User: The target is the transcription antitermination protein NusB from Geotoga petraea: MDISPVREFSFTILFQLNYRELNEEDIEFLIEENSKDAKLDQKSINQSKKYIQDLLSKREEIDNNIKKQLKNWKFERLGFVEKTSLRMGFYELEFKKNVPFKVAIDESIKLTKKYGEEKSIKFVNGLLDRFAKGIYSSNEG

The starting binder is a nanobody, numbered sequentially along its chain: DVQLVESGGGLVQPGGSLRLSCAASESGFFPFDNAWYRQGPGEQRELVAVIQRSGKAWYADSVKGRFTISRDNAKNMVYLLMSNLRPEDTAVYYCNRLGPRPWGQGTQVTVSS

Here is the predicted structure of the unmutated complex.
Amino acid sequence: MDISPVREFSFTILFQLNYRELNEEDIEFLIEENSKDAKLDQKSINQSKKYIQDLLSKREEIDNNIKKQLKNWKFERLGFVEKTSLRMGFYELEFKKNVPFKVAIDESIKLTKKYGEEKSIKFVNGLLDRFAKGIYSSNEG
Amino acid sequence: DVQLVESGGGLVQPGGSLRLSCAASESGFFPFDNAWYRQGPGEQRELVAVIQRSGKAWYADSVKGRFTISRDNAKNMVYLLMSNLRPEDTAVYYCNRLGPRPWGQGTQVTVSS
């Protein structure tokens, strides 16, 4: 499975924030501690830092957009794999316009497949696809 | 890779208690916290409790106040003390280090009168 190393490392950090109290100083500690086993070069670690920090600076908007796409599901009932994959996918779809939307969706699906249960894949894909269509299909029909 | 072996399950009446144990290998450590999951009949596996390296714990709302996760650093053991058990706690319980498969065999907990 070909997952972006920067995205995968970022996923492991962002996943932990679901059960850790969110604290700015803890992000640097988590990155440093987790980098020892990630086998990433420093350039990739720095790219992950920037990715994580930017995503978190926009987290409230990202979470609100996820909530808008949820119909009968409460955000708090999402599993941590689903929540993290959705945050990354919604972040990229809305804020990383240089990333093709199919790539953003596919990368989140790869993470969901590696770390989650099989039925979570369809759920995550459905929400990401619906959100992407709302952003892009209004111009194309 | 880290190997995790669960034990301590059994049959217990509502309101009862059990202590589950998880023996963990020291090698191959991965995002670095230990966790208990459970999977009830026909259900998806759900995260129940996490113990961080620091000793801080997190619990799912369904078990807060009834379950306690702990760690014995000297033995590299993780425990789940389950109190005031309910029929809905019936599940196979798995320990893991928060990551992808494989899962162990788990230990069955059955809460029934």

Where does it sit?

Reply: On a mostly helical surface. Binder Asp33, Val50, Gln52, Trp58 and Leu98 surround target Tyr19, with Asp33 and Gln52 also engaging target Arg20. CDR1 reaches target Asn34 and Asp37, CDR3 meets target Lys114 and Tyr115, and the framework touches target Phe80 and Glu117. All structures and outcomes here are computed, not measured. Each round mutates the baseline, the best binder so far.

User: Does Val50→Leu + Pro100→Thr + Arg101→Gln help or hurt binding?

Reply: It is predicted to hurt. In the baseline, Val50 touches target Tyr19, and Pro100 rests on target Lys114 and Tyr115. The variant has no reliable pose, so the cause is unclear.

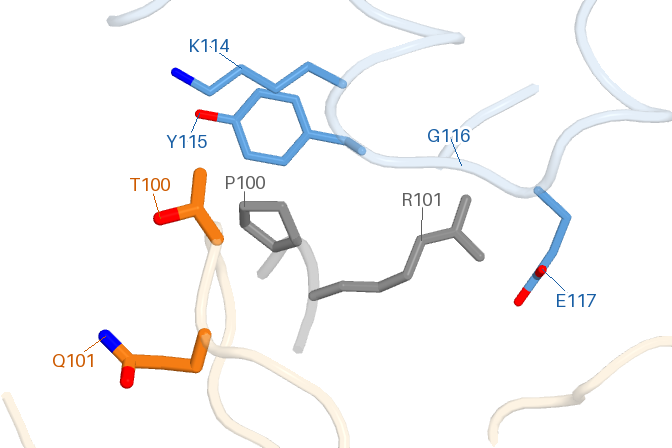
Pro100→Thr + Arg101→Gln overlaid on the baseline pose near Lys114 and Tyr115, with old side chains gray, new ones orange and target residues blue. In every panel, a dashed line is a polar contact in that particular model; only those that persist from model to model count as bonds in the text.

User: What does Phe30→Ile + Pro31→Leu + Phe32→Asn do to the interaction?

Reply: It loosens it greatly in the prediction. Of these CDR1 residues, only Phe32 has steady contacts, with target Asn34 and Asp37. No dependable pose emerges, perhaps because the loop changes shape.

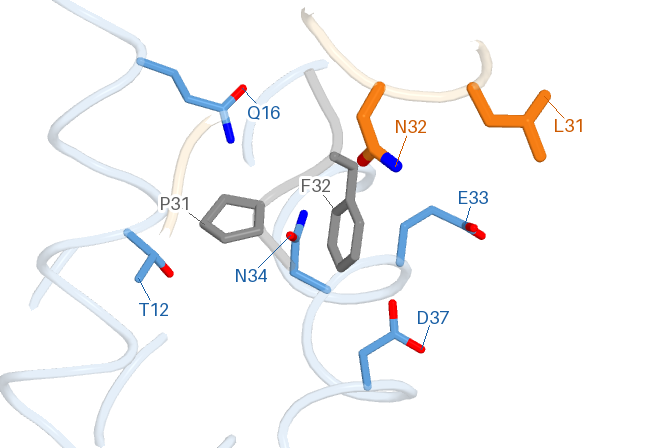
Pro31→Leu + Phe32→Asn near target Gln16, Asn34 and Asp37.

User: Would switching to Leu98→Val + Gly99→Leu improve our hit?

Reply: Yes, a large predicted improvement, and it becomes the baseline. In CDR3, Val98 keeps the contacts with target Phe15 and Tyr19. Gly99 only grazed target Tyr115, whereas Leu99 nestles against target Phe11, Thr12, Phe15 and Tyr115. Covering that largely hydrophobic patch plausibly outweighs the contacts that Phe32 and Pro100 give up.

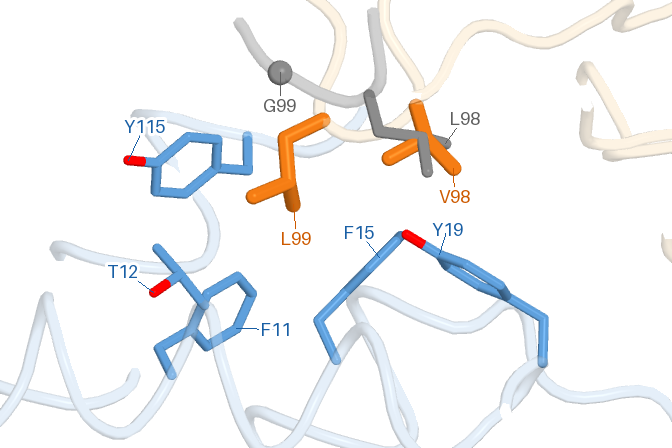
Leu98→Val + Gly99→Leu among target Phe11, Thr12, Phe15, Tyr19 and Tyr115.

User: What is the expected outcome of Leu99→Gly + Arg101→Gln?

Reply: Probably much weaker binding, with no trustworthy pose. Glycine removes the side chain covering the aromatic patch, and Arg101, which now hydrogen-bonds to the backbone of target Lys114, is replaced too. Either could matter.

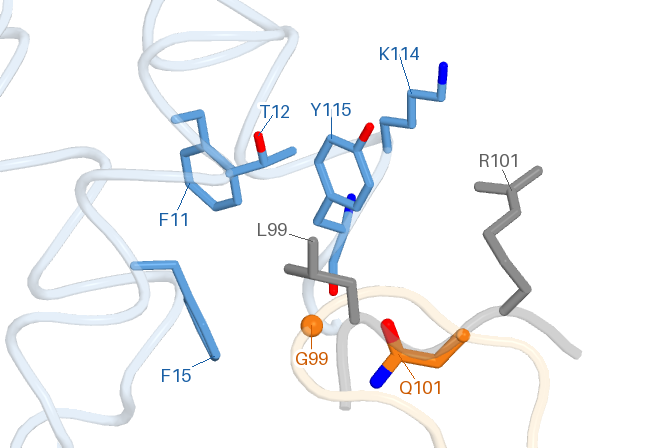
Leu99→Gly + Arg101→Gln near target Phe11, Phe15, Lys114 and Tyr115.

User: After Phe32→Lys + Val50→Ile, does binding go down?

Reply: No, predicted binding goes up, and both mutations are kept. Phe32 no longer had a steady contact, while Lys32 forms a salt bridge with target Asp37. Ile50 stays on target Tyr19 with a slightly larger hydrophobic side chain. Both may contribute.

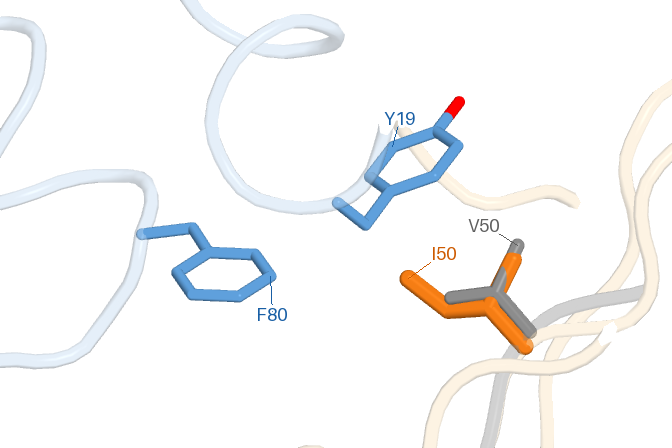
Val50→Ile beside target Tyr19 and Phe80.

User: Say we engineer in Trp58→Val + Val98→Phe + Leu99→Phe. Gain, loss or no real change?

Reply: A large predicted loss, without a reliable pose. Valine probably cannot span target Tyr19 and Phe80 as Trp58 does, and two new rings may crowd target Phe15.

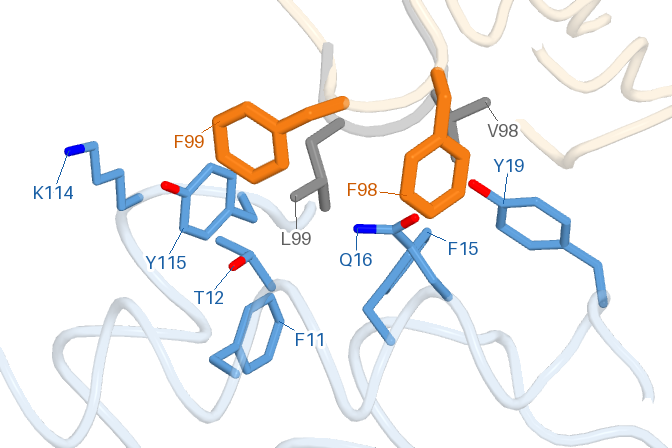
Val98→Phe + Leu99→Phe overlaid on the baseline pose near target Phe15, Tyr19 and Tyr115.

User: Does Ile50→Ala + Gln52→His + Leu99→Phe help or hurt?

Reply: It hurts badly in the model. Ala50 and His52 both lose target Tyr19, though His52 still hydrogen-bonds to target Arg20. Phe99 lies on the aromatic patch, and the pose shifts, pairing binder Arg97 with target Asp37. Uncovering Tyr19 may be the main cost.

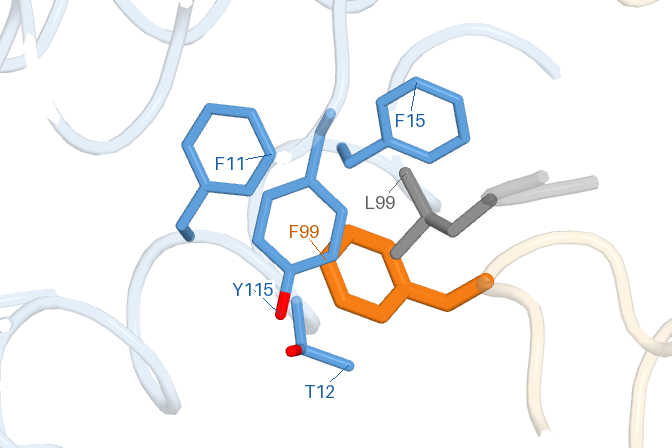
Leu99→Phe against target Phe11, Thr12, Phe15 and Tyr115.

User: How does Lys32→Arg + Asp33→Ile + Leu99→Phe affect the interaction?

Reply: It is predicted to loosen sharply, leaving the pose uncertain. Arg32 retains a positive charge, but isoleucine cannot reproduce Asp33's hydrogen bond to target Tyr19 or salt bridge with target Arg20. Phe99 may also contribute.

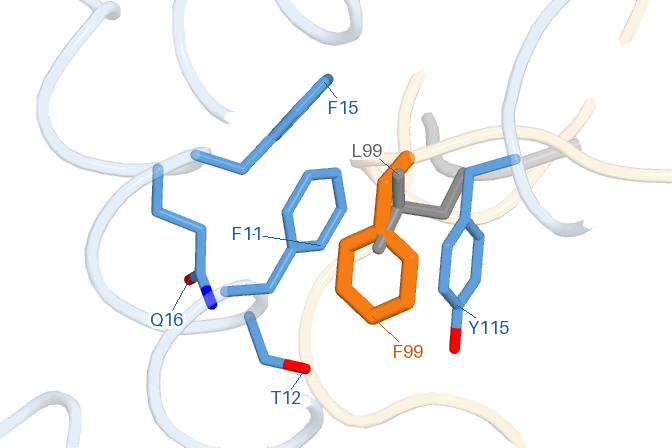
Leu99→Phe near target Phe11, Phe15 and Tyr115.

User: Would Lys32→Pro + Leu99→Tyr + Pro100→Thr be an improvement?

Reply: No, a predicted setback. Pro32 gives up the salt bridge with target Asp37, and Thr100 loses a faint touch on target Tyr115. Tyr99 keeps leucine's contacts and hydrogen-bonds to target Asn34, while Arg101 bonds to the backbone of target Gly116. These additions apparently do not compensate.

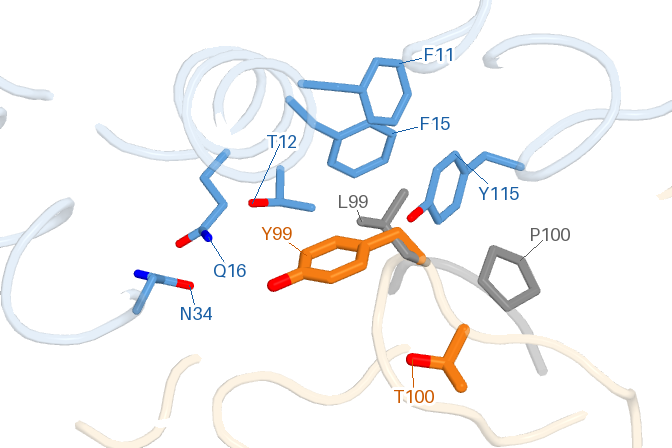
Leu99→Tyr + Pro100→Thr near target Phe15, Asn34 and Tyr115.

User: What should we expect from Asp33→Val + Trp58→Ile + Val98→Phe?

Reply: Probably far weaker binding, and no pose is convincing. All three positions touch target Tyr19, so its surroundings lose a hydrogen-bond partner and a broad ring while taking on bulk at 98.

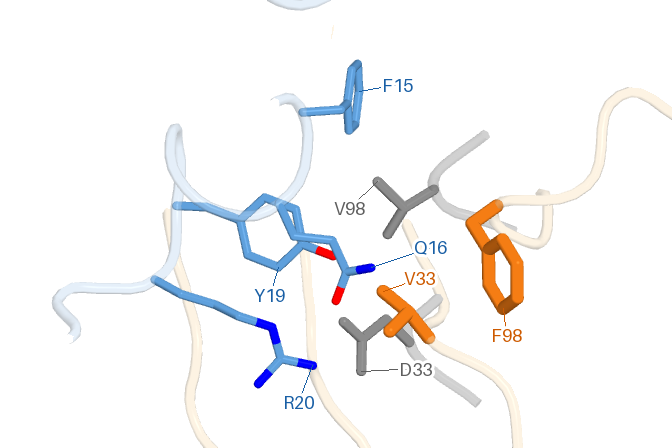
Asp33→Val + Val98→Phe overlaid on the baseline pose near target Phe15, Tyr19 and Arg20.

User: Does binding drop with Asp33→Tyr + Leu99→Ile?

Reply: Yes, steeply in the prediction, with no settled pose. Tyrosine lacks the charge that pairs with target Arg20, and isoleucine, branching nearer the backbone, may fit the aromatic patch differently from leucine.

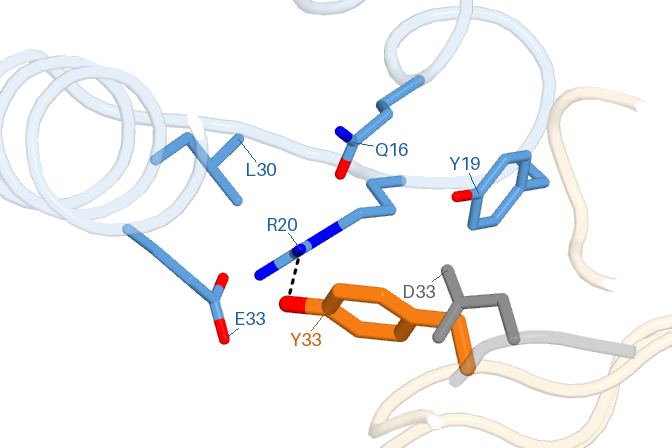
Asp33→Tyr near target Gln16, Tyr19 and Arg20.

User: Is Asp33→Thr + Gln52→Asn + Leu99→Ile a gain, a loss or neither?

Reply: A large computed loss, again without a dependable pose. Both binder partners of target Arg20 change: threonine is uncharged, and asparagine may be too short to replace Gln52. Ile99's share cannot be separated.

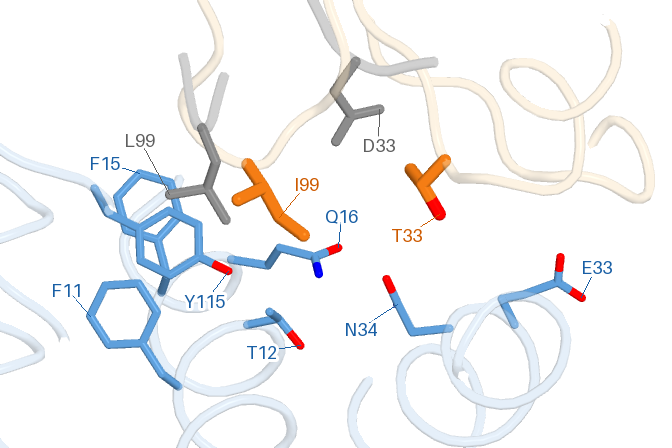
Asp33→Thr + Leu99→Ile near target Phe15, Gln16 and Tyr115.

User: Does Asp33→Asn + Ile50→Gly + Gln52→Leu help or hurt?

Reply: It is expected to hurt greatly, and the pose is unresolved. Asparagine keeps aspartate's shape without its charge, leucine cannot make Gln52's hydrogen bond to target Arg20, and glycine removes a side chain from target Tyr19.

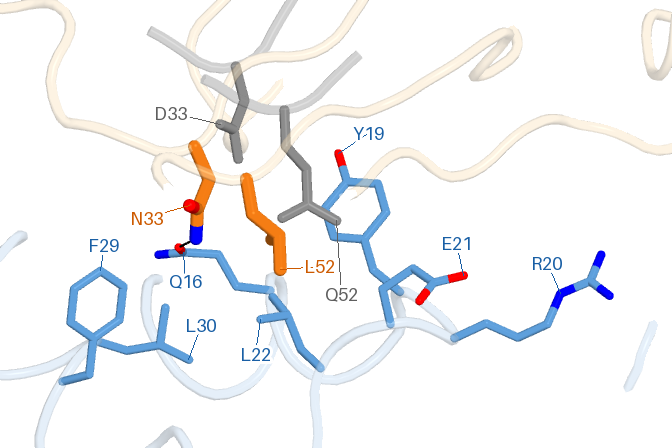
Asp33→Asn + Gln52→Leu near target Tyr19 and Arg20.

User: What does Gly28→Ser + Arg101→Lys do to the interaction?

Reply: Nothing notable; the predicted interaction holds and the baseline stays. Neither position steadily touches the target in this baseline or in the variant.

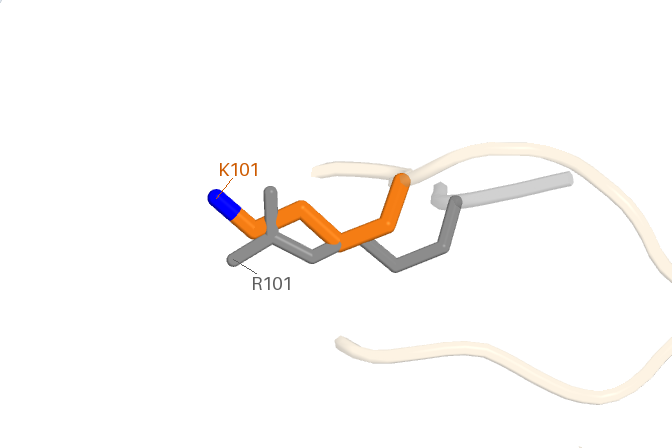
Arg101→Lys, with no target residue close enough to draw.

User: Would Gly28→Ser + Ala57→Ile + Pro100→Gly improve our hit?

Reply: Yes, a predicted improvement, and all three carry forward. Their own contacts explain little: Ser28 grazes target Asp37, while Ile57 and Gly100 have no steady partner. However, binder Phe30 now settles against target Thr12 and Asn34, suggesting an indirect effect through the loops.

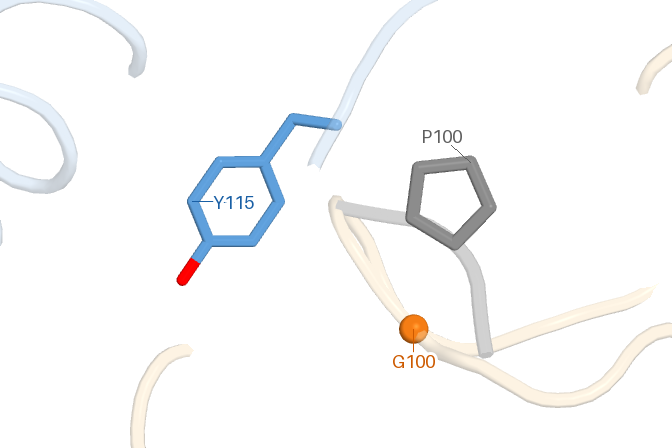
Pro100→Gly near target Tyr115.

User: What is the likely outcome of Ile50→Val + Gln52→Ile?

Reply: Probably diminished binding. Both still touch target Tyr19, but Ile52 rests on target Arg20 without glutamine's hydrogen bond, and binder Phe30 loses target Thr12. Hydrophobic contact alone seems a poor substitute beside Arg20.

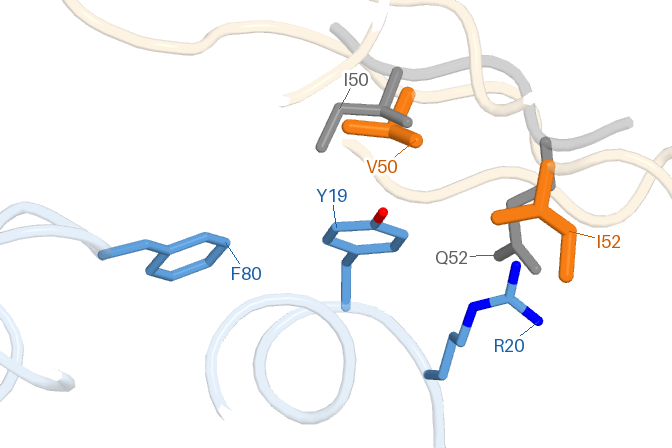
Ile50→Val + Gln52→Ile near target Tyr19, Arg20 and Phe80.

User: Does binding fall after Gln52→Lys + Arg101→Gly?

Reply: Yes, the predicted fall is large. Lys52 hydrogen-bonds to the backbone of target Tyr19 instead of to target Arg20, whose positive charge may repel it. Gly101 loses the contacts Arg101 makes in this baseline, with target Tyr115 and the Lys114 backbone.

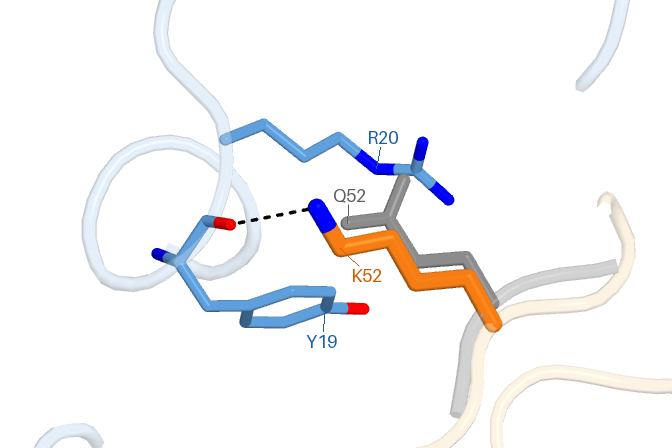
Gln52→Lys beside target Tyr19 and Arg20.

User: Say we make Phe30→Ser + Asp33→Ser. Gain, loss or no real change?

Reply: A large predicted loss, with no reliable pose. The serines replace both the ring lying on target Thr12, Asn34 and Asp37 and the charge facing target Arg20.

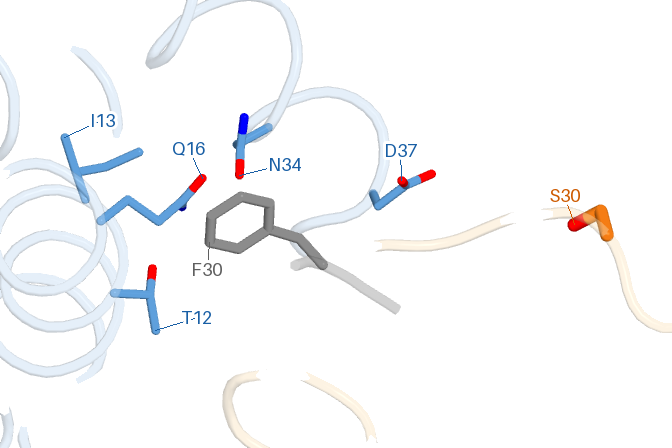
Phe30→Ser overlaid on the baseline pose near target Thr12, Asn34 and Asp37.

User: Which design comes out best?

Reply: The one carrying Gly28→Ser + Phe32→Lys + Val50→Ile + Ala57→Ile + Leu98→Val + Gly99→Leu + Pro100→Gly. It has a confidently modelled interface and is predicted to bind far better than the start.

Its sequence is: DVQLVESGGGLVQPGGSLRLSCAASESSFFPKDNAWYRQGPGEQRELVAIIQRSGKIWYADSVKGRFTISRDNAKNMVYLLMSNLRPEDTAVYYCNRVLGRPWGQGTQVTVSS

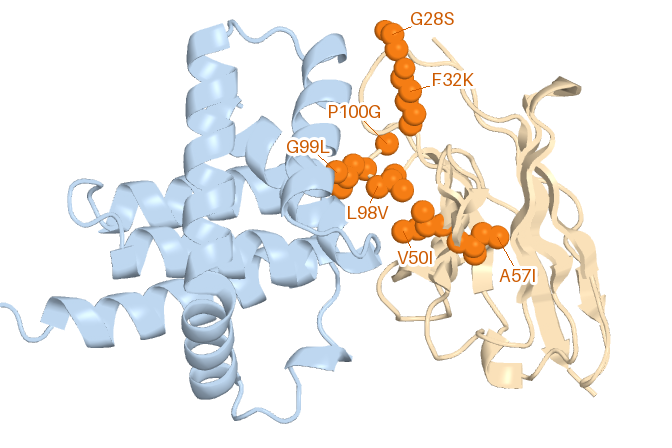
The whole final complex, with the target pale blue, the binder pale orange and side chains that differ from the start as orange spheres.

User: What does this target want from a binder?

Reply: The predictions favor hydrophobic cover for its aromatic residues. Binder Ile50, Trp58 and Val98 enclose target Tyr19, and binder Leu99 covers target Phe11, Phe15 and Tyr115. They also favor matched polar partners: binder Asp33 and Gln52 for target Tyr19 and Arg20, and binder Lys32 for target Asp37. At the edges, binder Phe30 lies on target Thr12 and Asn34, and binder Arg101 reaches the target Lys114 backbone.

They disfavor variants that remove the charge at binder position 33, replace Gln52, shrink 50 or 58, put a ring at 98, or exchange Leu99 for glycine, isoleucine or an aromatic residue. Since every round combines mutations, these are patterns rather than isolated effects.